# Exploring a minibinder's interface with an SsgA family regulator

The target is an SsgA family sporulation/cell division regulator from Streptomycetaceae, or possibly one domain of it.

Target sequence: MDYRFYHYTTGVLRLPAPEGPVHVPTELRYSDADCLAVHMTFHVPGNPSVTWVFGWELLGEGTIHPAGEGDVRVAPAPDAPCDVDLLLRAPEGEVRVRYSARDLREFVGRVRAMSARSLSRMSQEADRELLDILEGA

Starting minibinder sequence: MPSLDEVIEKLSKKLGIPLYFKGEKGAKTFLQVINNFYEKGLITEEEYEEAKEAIREFLKEERRKKN

Modelled complex:
Amino acid sequence: MDYRFYHYTTGVLRLPAPEGPVHVPTELRYSDADCLAVHMTFHVPGNPSVTWVFGWELLGEGTIHPAGEGDVRVAPAPDAPCDVDLLLRAPEGEVRVRYSARDLREFVGRVRAMSARSLSRMSQEADRELLDILEGA
Amino acid sequence: MPSLDEVIEKLSKKLGIPLYFKGEKGAKTFLQVINNFYEKGLITEEEYEEAKEAIREFLKEERRKKN
């Protein structure tokens, strides 16, 4: 597909005892076609992969302070200052996957570094389209 | 008429792709995402137009609350 780049990381899914931590290979995909979004794919062993789509700024904000309020929340890990917790509300309940804050900041930094021409133009086009929708005919 | 959250959930279930968008910033991002999905043929014209209508109604309500 036309993703501009892929960023690979591995999260840790913590389950209640006696189950141990599960490593979750994760892909962060960025595309010019929806330049404000990240497509985040989780590979849980023994399960089909799952892709979530949300604004990539949530990941950046979440490395600094709690961000998000509903189905996707991102926050610094309270007991691990180099980590970030991603809380996802799925039909089965909430799950917490812990990632390196550095890995998430690296992804966000790559997106921001690409923003000089392409991201700004596409974001402005989205702003114009949103205003057109709001104003109606 | 379904709310923006209801439309997002409906599309999420159809596609098997959880979508999370809140507030005016979320509506802007969602508009980009549905444009992308529509161009790729992942959603129908009817679904696309319904989503745009839901975005419009959400923004109108958000602007009314500020007054």
């Amino acid at each position: 597909m036309d993703y501009r780049f892929y960023h690979y990381t591995t999260g840790v899914l913590r389950l209640p005892a006696p189950e141990g931590p599960v490593h979750v290979p994760t892909e962060l995909r960025y595309s010019d076609a929806d330049c404000l979004a990240v497509h985040m794919t989780f590979h849980v062993p023994g399960n089909p992969s799952v892709t979530w789509v949300f604004g990539w700024e949530l990941l950046g904000e979440g490395t600094i302070h709690p961000a998000g309020e509903g189905d996707v929340r991102v926050a610094p890990a309270p007991d691990a200052p180099c980590d970030v917790d991603l809380l996802l509300r799925a039909p089965e309940g909430e799950v917490r996957v812990r990632y390196s804050a550095r890995d998430l900041r690296e992804f966000v930094g790559r997106v921001r570094a690409m923003s000089a021409r392409s991201l700004s133009r596409m974001s402005q086009e989205a702003d114009r389209e949103l205003l057109d929708i709001l104003e109606g005919a | 008429m379904p709310s923006l959250d209801e439309v997002i959930e409906k599309l999420s279930k159809k596609l098997g792709i959880p979508l999370y968008f809140k507030g005016e910033k979320g509506a802007k991002t969602f508009l980009q995402v549905i444009n992308n999905f529509y161009e790729k043929g992942l959603i129908t014209e009817e679904e696309y137009e319904e989503a745009k209508e839901a975005i419009r109604e959400f923004l109108k309500e958000e602007r009314r609350k500020k007054n």

All structures and binding effects here are computed estimates that only experiments could confirm.

## Q32V

The Q32V variant is predicted to bind the target much less tightly than the starting design. Q32, in the binder's second helix, lies against target D34, L36 and A126 and hydrogen-bonds to the backbone of C35 and L36. Valine's side chain cannot make those bonds, which may matter here, but the model is too uncertain to show where it settles.

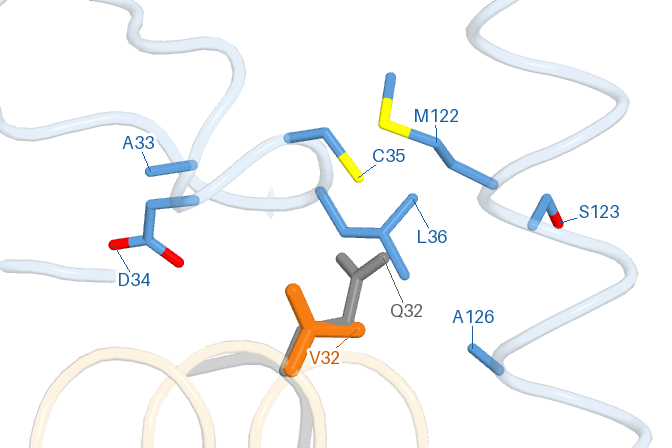
Q32V near target D34, C35, L36 and A126, with the old side chain gray, the new one orange and target residues blue. The close-ups each come from a single predicted structure, whose polar contacts are dashed; the description keeps to bonds found in a majority of the models.

## F37W

A first look at F37W suggests that it badly hurts predicted binding. F37, in the same helix, only grazes target H39, and tryptophan finds no stable partner. Binder V33 also loses target V53, and binder N36 loses its hydrogen bond to target D34, so the larger ring may disturb its neighbors' fit.

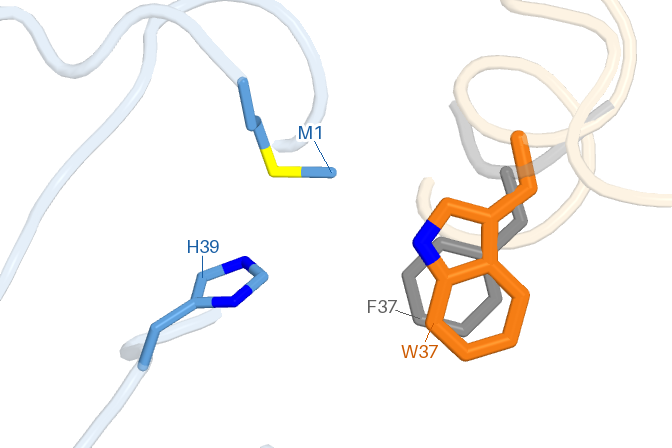
F37W with target M1 and H39.

## K28Y

For K28Y, computed binding is far weaker than that of the starting design. This second-helix lysine rests against target L36, A126 and L130, hydrogen-bonds to S123 and forms a salt bridge with D127. Tyrosine keeps only L130. The site seems to suit a flexible carbon chain with a positive tip.

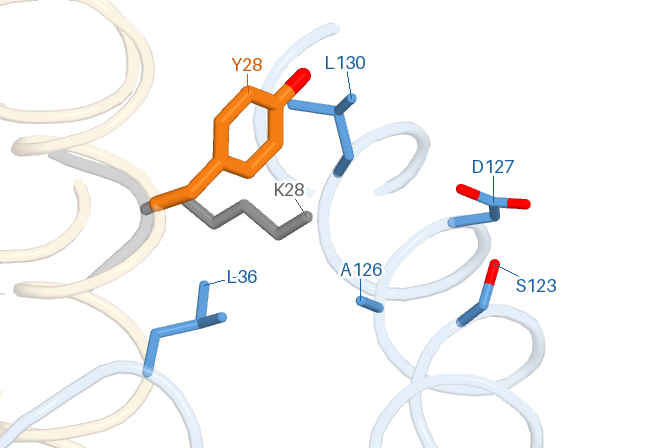
K28Y with target L36, S123, A126, D127 and L130.

## Y20A and F37W

Together, Y20A and F37W are predicted to be strongly unfavorable for binding. In the binder's loop, Y20 touches target F54, L58 and G70 through V72, and hydrogen-bonds to the backbone of E69. Alanine retains only D71, V72 and the backbone pairing with target V53. Binder W37 again has no lasting contact. Since F37W is already damaging alone, this variant says little about Y20A.

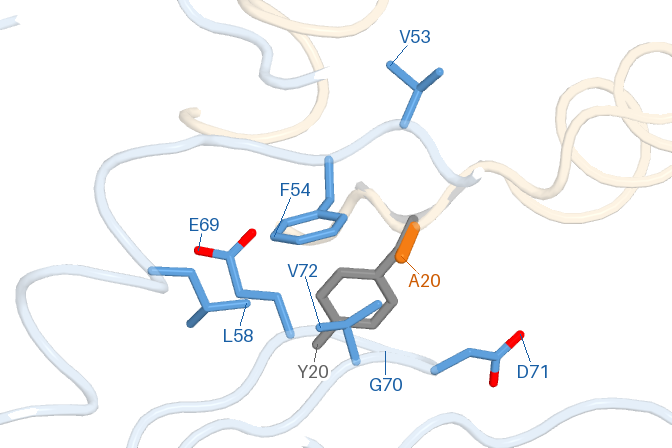
Y20A with target V53, F54, L58 and E69 through V72.

## N35R and N36A

The modelled complex with N35R and N36A is tighter than the starting one. Both swaps are in the second helix. Arginine turns a hydrogen bond with target E129 into a salt bridge, while alanine stays against target A33 and D34 but gives up the hydrogen bond to D34. Charge pairing or alanine's preference for helices could help, though their shares are unknown. Both swaps carry forward into the best design so far.

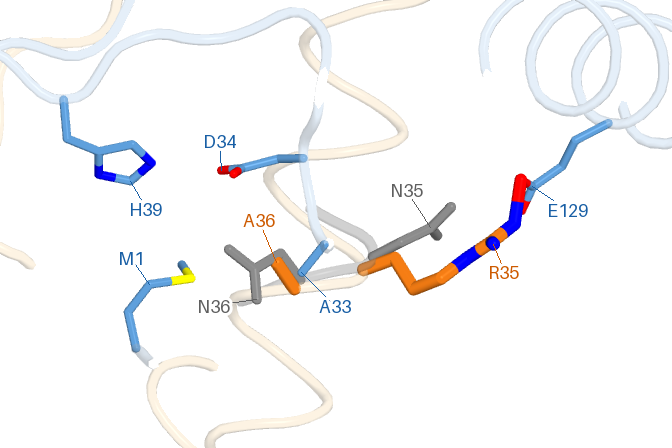
N35R and N36A with target A33, D34 and E129.

## K66R

K66R seems neutral for predicted binding. Neither lysine nor arginine makes lasting contact with the target from this end of the binder's third helix, and the charge is unchanged. The design keeps K66.

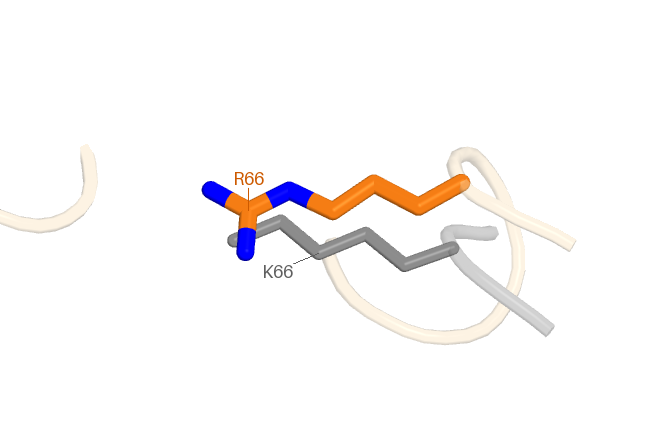
K66R, with no target residue close enough to draw.

## A36I

With A36I, predicted binding is far weaker than that of the best design so far. Alanine sits against target A33 and D34, where a branched side chain may not fit. That remains a guess, because isoleucine's placement cannot be modelled reliably.

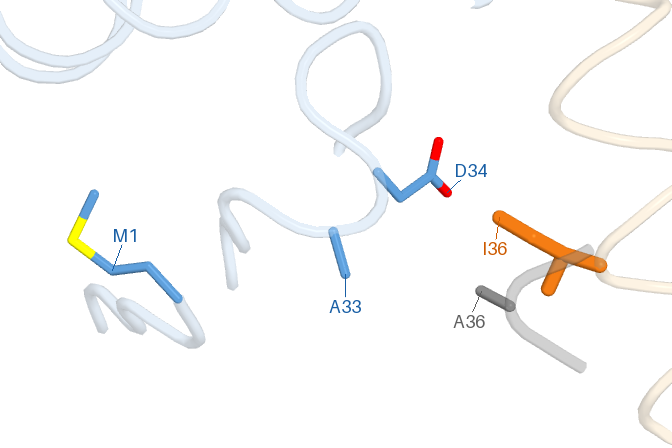
A36I with target M1, A33 and D34.

## I17L and Q32N

The combination of I17L and Q32N is computed to be very unfavorable. In the binder's loop, leucine keeps target T51 but loses V53. The shorter amide at binder position 32 still bonds to the backbone of target C35 and L36, and adds A33. Meanwhile, binder L31 loses target I133 and binder V33 loses target V53. Poorer nonpolar packing may outweigh the polar gains, which include new salt bridges elsewhere, but neither swap can be singled out.

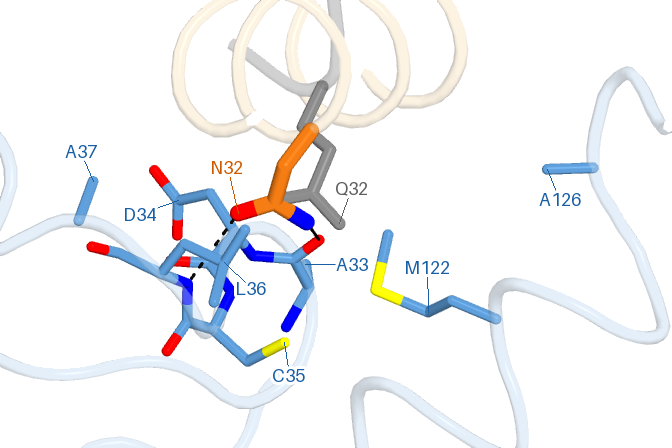
Q32N with target A33, D34, C35 and L36.

## T29I

The T29I variant is expected to bind less tightly than the best design so far. Threonine and isoleucine both meet target L36 and A37 from the binder's second helix. The extra hydrophobic bulk reaches no new partner, and the contacts do not explain the decline.

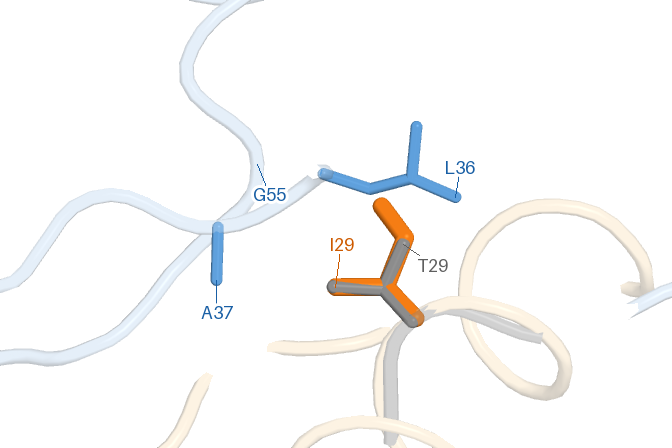
T29I with target L36, A37 and G55.

## A36M

A36M appears to hurt predicted binding severely. Methionine keeps target A33 but loses D34, and neighboring binder F37 loses the contact it has by now made with target M1. Even a flexible side chain seems hard to accommodate here.

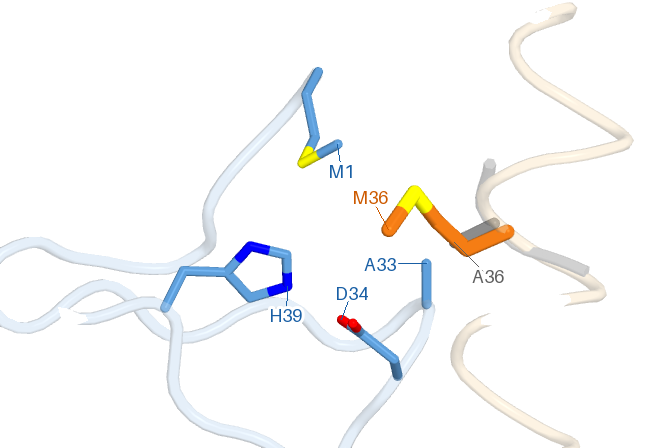
A36M with target M1, A33, D34 and H39.

## Q32Y

For Q32Y, modelled binding is weaker than that of the best design so far. The ring keeps target D34 and L36 and reaches L119, M122 and L134, but glutamine's hydrogen bonds disappear. Binder K28 also loses target A126 and its bond to S123. The new hydrophobic contacts may come at the price of a rearranged interface.

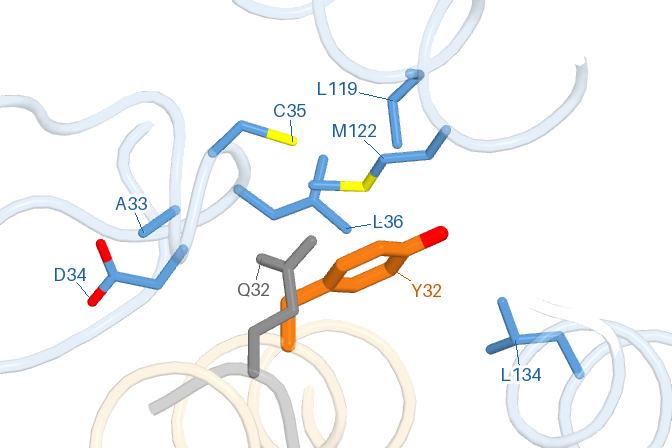
Q32Y with target D34, L36, L119, M122 and L134.

## Y20A

Y20A on its own is predicted to be favorable for binding. Alanine sheds most of tyrosine's contacts, keeping target V72 and the backbone bond to V53. Elsewhere, binder K25 gains a salt bridge with target E61, and binder Y48 a hydrogen bond with target E129. Removing the ring may let the binder settle differently, and the earlier paired result probably reflects F37W. Y20A joins N35R and N36A in the best design so far.

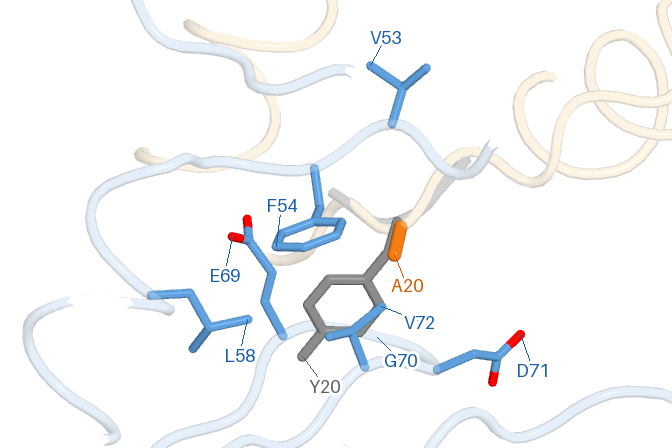
Y20A with target V53, F54, L58 and E69 through V72.

## L31H, Q32L, K52P and R63M

The complex carrying L31H, Q32L, K52P and R63M is predicted to be much looser than that of the best design so far. In the second helix, histidine gains a hydrogen bond to target E129 but loses I133, and leucine forfeits glutamine's bonds to the target backbone. In the third helix, proline still touches target I133 and methionine still touches L134. Proline tends to distort helices, but any of these swaps could contribute.

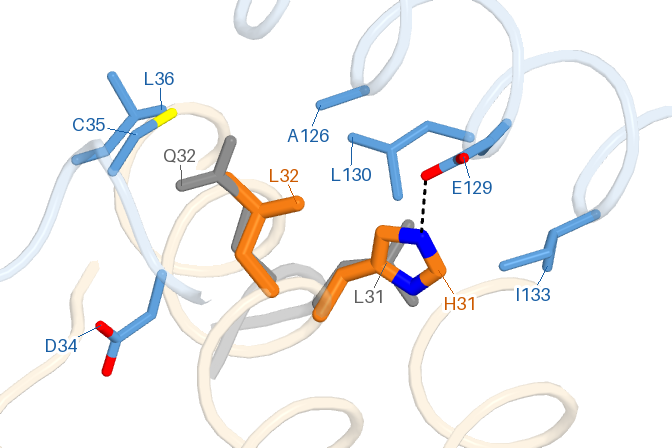
L31H and Q32L with target D34, L36, E129, L130 and I133.

## I17Q, K25T, R35N and A36Y

Taken together, I17Q, K25T, R35N and A36Y seem to do heavy damage to predicted binding. Glutamine keeps the loop's contact with target T51. However, threonine loses K25's salt bridges from the second helix to target E57 and E61, and asparagine reduces the bridge with target E129 to a hydrogen bond. Tyrosine touches target A33 and D34, while binder F37 and K40 lose target M1. Lost charge pairs and crowding are both plausible causes.

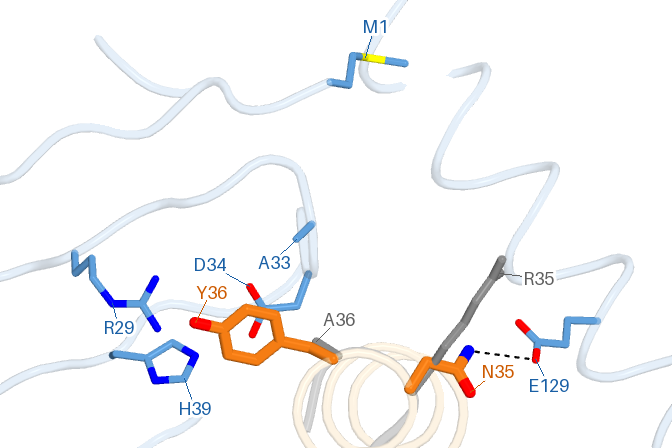
R35N and A36Y with target M1, A33, D34 and E129.

## Q32N and Y48E

With Q32N and Y48E, computed binding falls below that of the best design so far. Asparagine preserves the bonds to the backbone of target C35 and L36 but no longer reaches A126. In the third helix, glutamate loses tyrosine's hydrogen bond to target E129 and might repel that acidic residue, although binder K52 now pairs with it. The two swaps' effects cannot be separated.

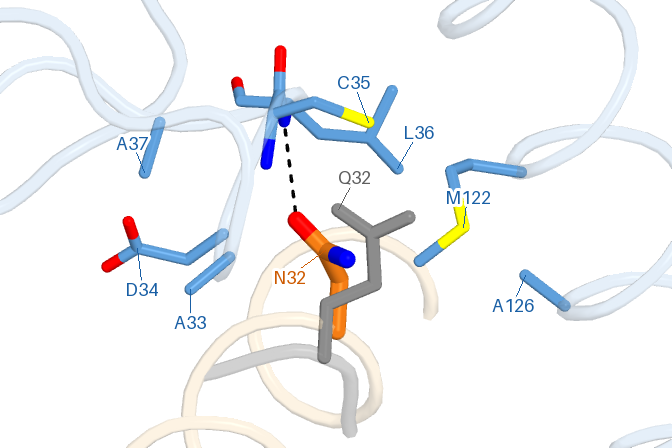
Q32N with target D34, C35, L36 and A126.

## A36K

A36K is unfavorable for predicted binding. Lysine keeps target A33 and adds a salt bridge with D34, which may explain why it costs less than isoleucine or methionine. Even with a matching charge, a long side chain seems to suit this spot less well than alanine.

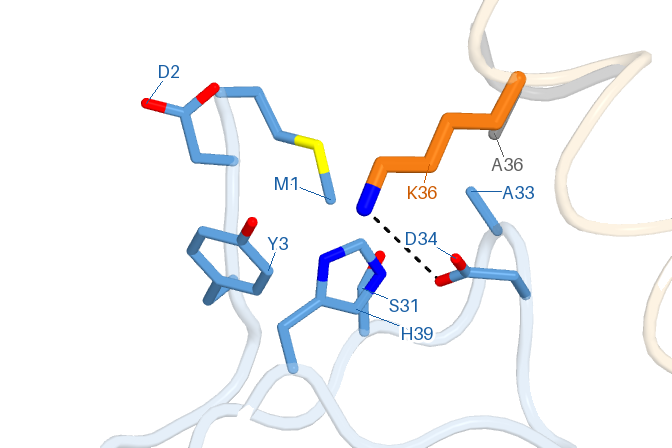
A36K with target M1, A33, D34 and H39.

## R35K and F37W

The variant with R35K and F37W is modelled as binding far less tightly than the best design so far. Lysine preserves the salt bridge with target E129, while tryptophan only skims target M1, which phenylalanine rests against. Binder V33 loses target V53, as in every F37W variant. That pattern points to tryptophan, though a cost from R35K cannot be excluded.

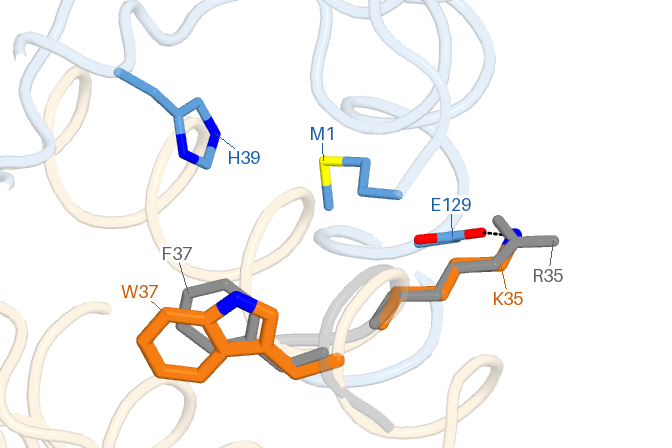
R35K and F37W with target M1, H39 and E129.

## P18K, K25R, Q32V and Y48F

The set P18K, K25R, Q32V and Y48F seems to help predicted binding. In the loop, lysine keeps proline's contacts with target W52 and V53, and adds a salt bridge with D71 and a backbone hydrogen bond with T51. Unlike proline, it has a backbone NH to donate. Arginine maintains the bridges to target E57 and E61. Valine touches target D34 and L36 without glutamine's hydrogen bonds, and phenylalanine gives up the bond to target E129.

Q32V is very damaging alone in the starting design, so its effect may depend on context, or the other swaps may offset it. None earns individual credit, and all four are kept.

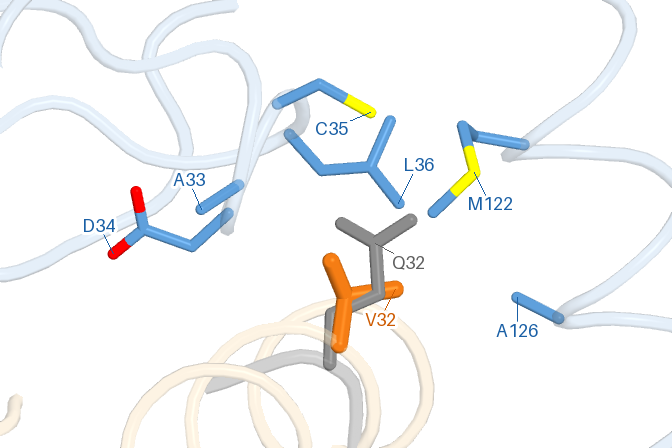
Q32V with target D34, C35, L36 and A126.

## The final design

The best design overall carries P18K, Y20A, K25R, Q32V, N35R, N36A and Y48F. It is predicted to bind far better than the start, and its interface is modelled with confidence.

Final sequence: MPSLDEVIEKLSKKLGIKLAFKGERGAKTFLVVIRAFYEKGLITEEEFEEAKEAIREFLKEERRKKN

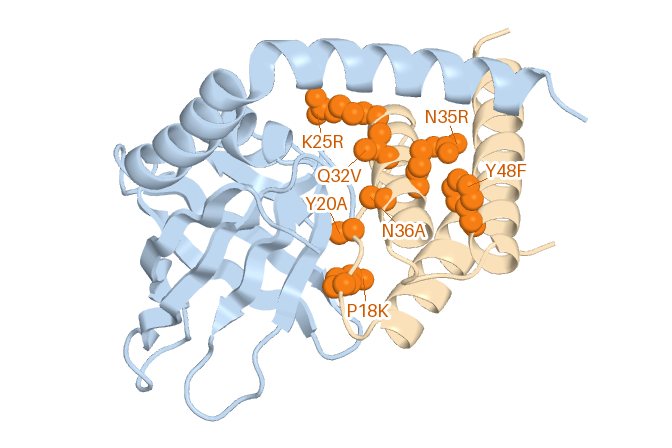
The final complex, with the target pale blue, the binder pale orange and side chains that differ from the start as orange spheres.

## What this target wants from a binder

The predictions favor a binder loop whose backbone, at positions 18 and 20, pairs with the target strand at T51 and V53. Nonpolar binder residues I17, L19 and F21 cover that strand, and alanine does better than tyrosine at position 20.

They also favor positive side chains facing the target's acidic residues: binder K18 with D71, R25 with E57 and E61, K28 with D127, and R35 with E129. Of these, only K28 is tested alone, and replacing it with tyrosine is very costly. Binder L31 and L59, along with the long side chains of K52, R56 and R63, cover the target's hydrophobic patch at L130, I133 and L134.

Near target A33 through A37, the models prefer modest size: alanine at binder position 36 and threonine over isoleucine at 29. Position 32 does well with glutamine, or with valine in the final combination. The swaps to avoid are bulky residues at 36, tyrosine at 28 or 32, and tryptophan at 37, even when they offer new contacts.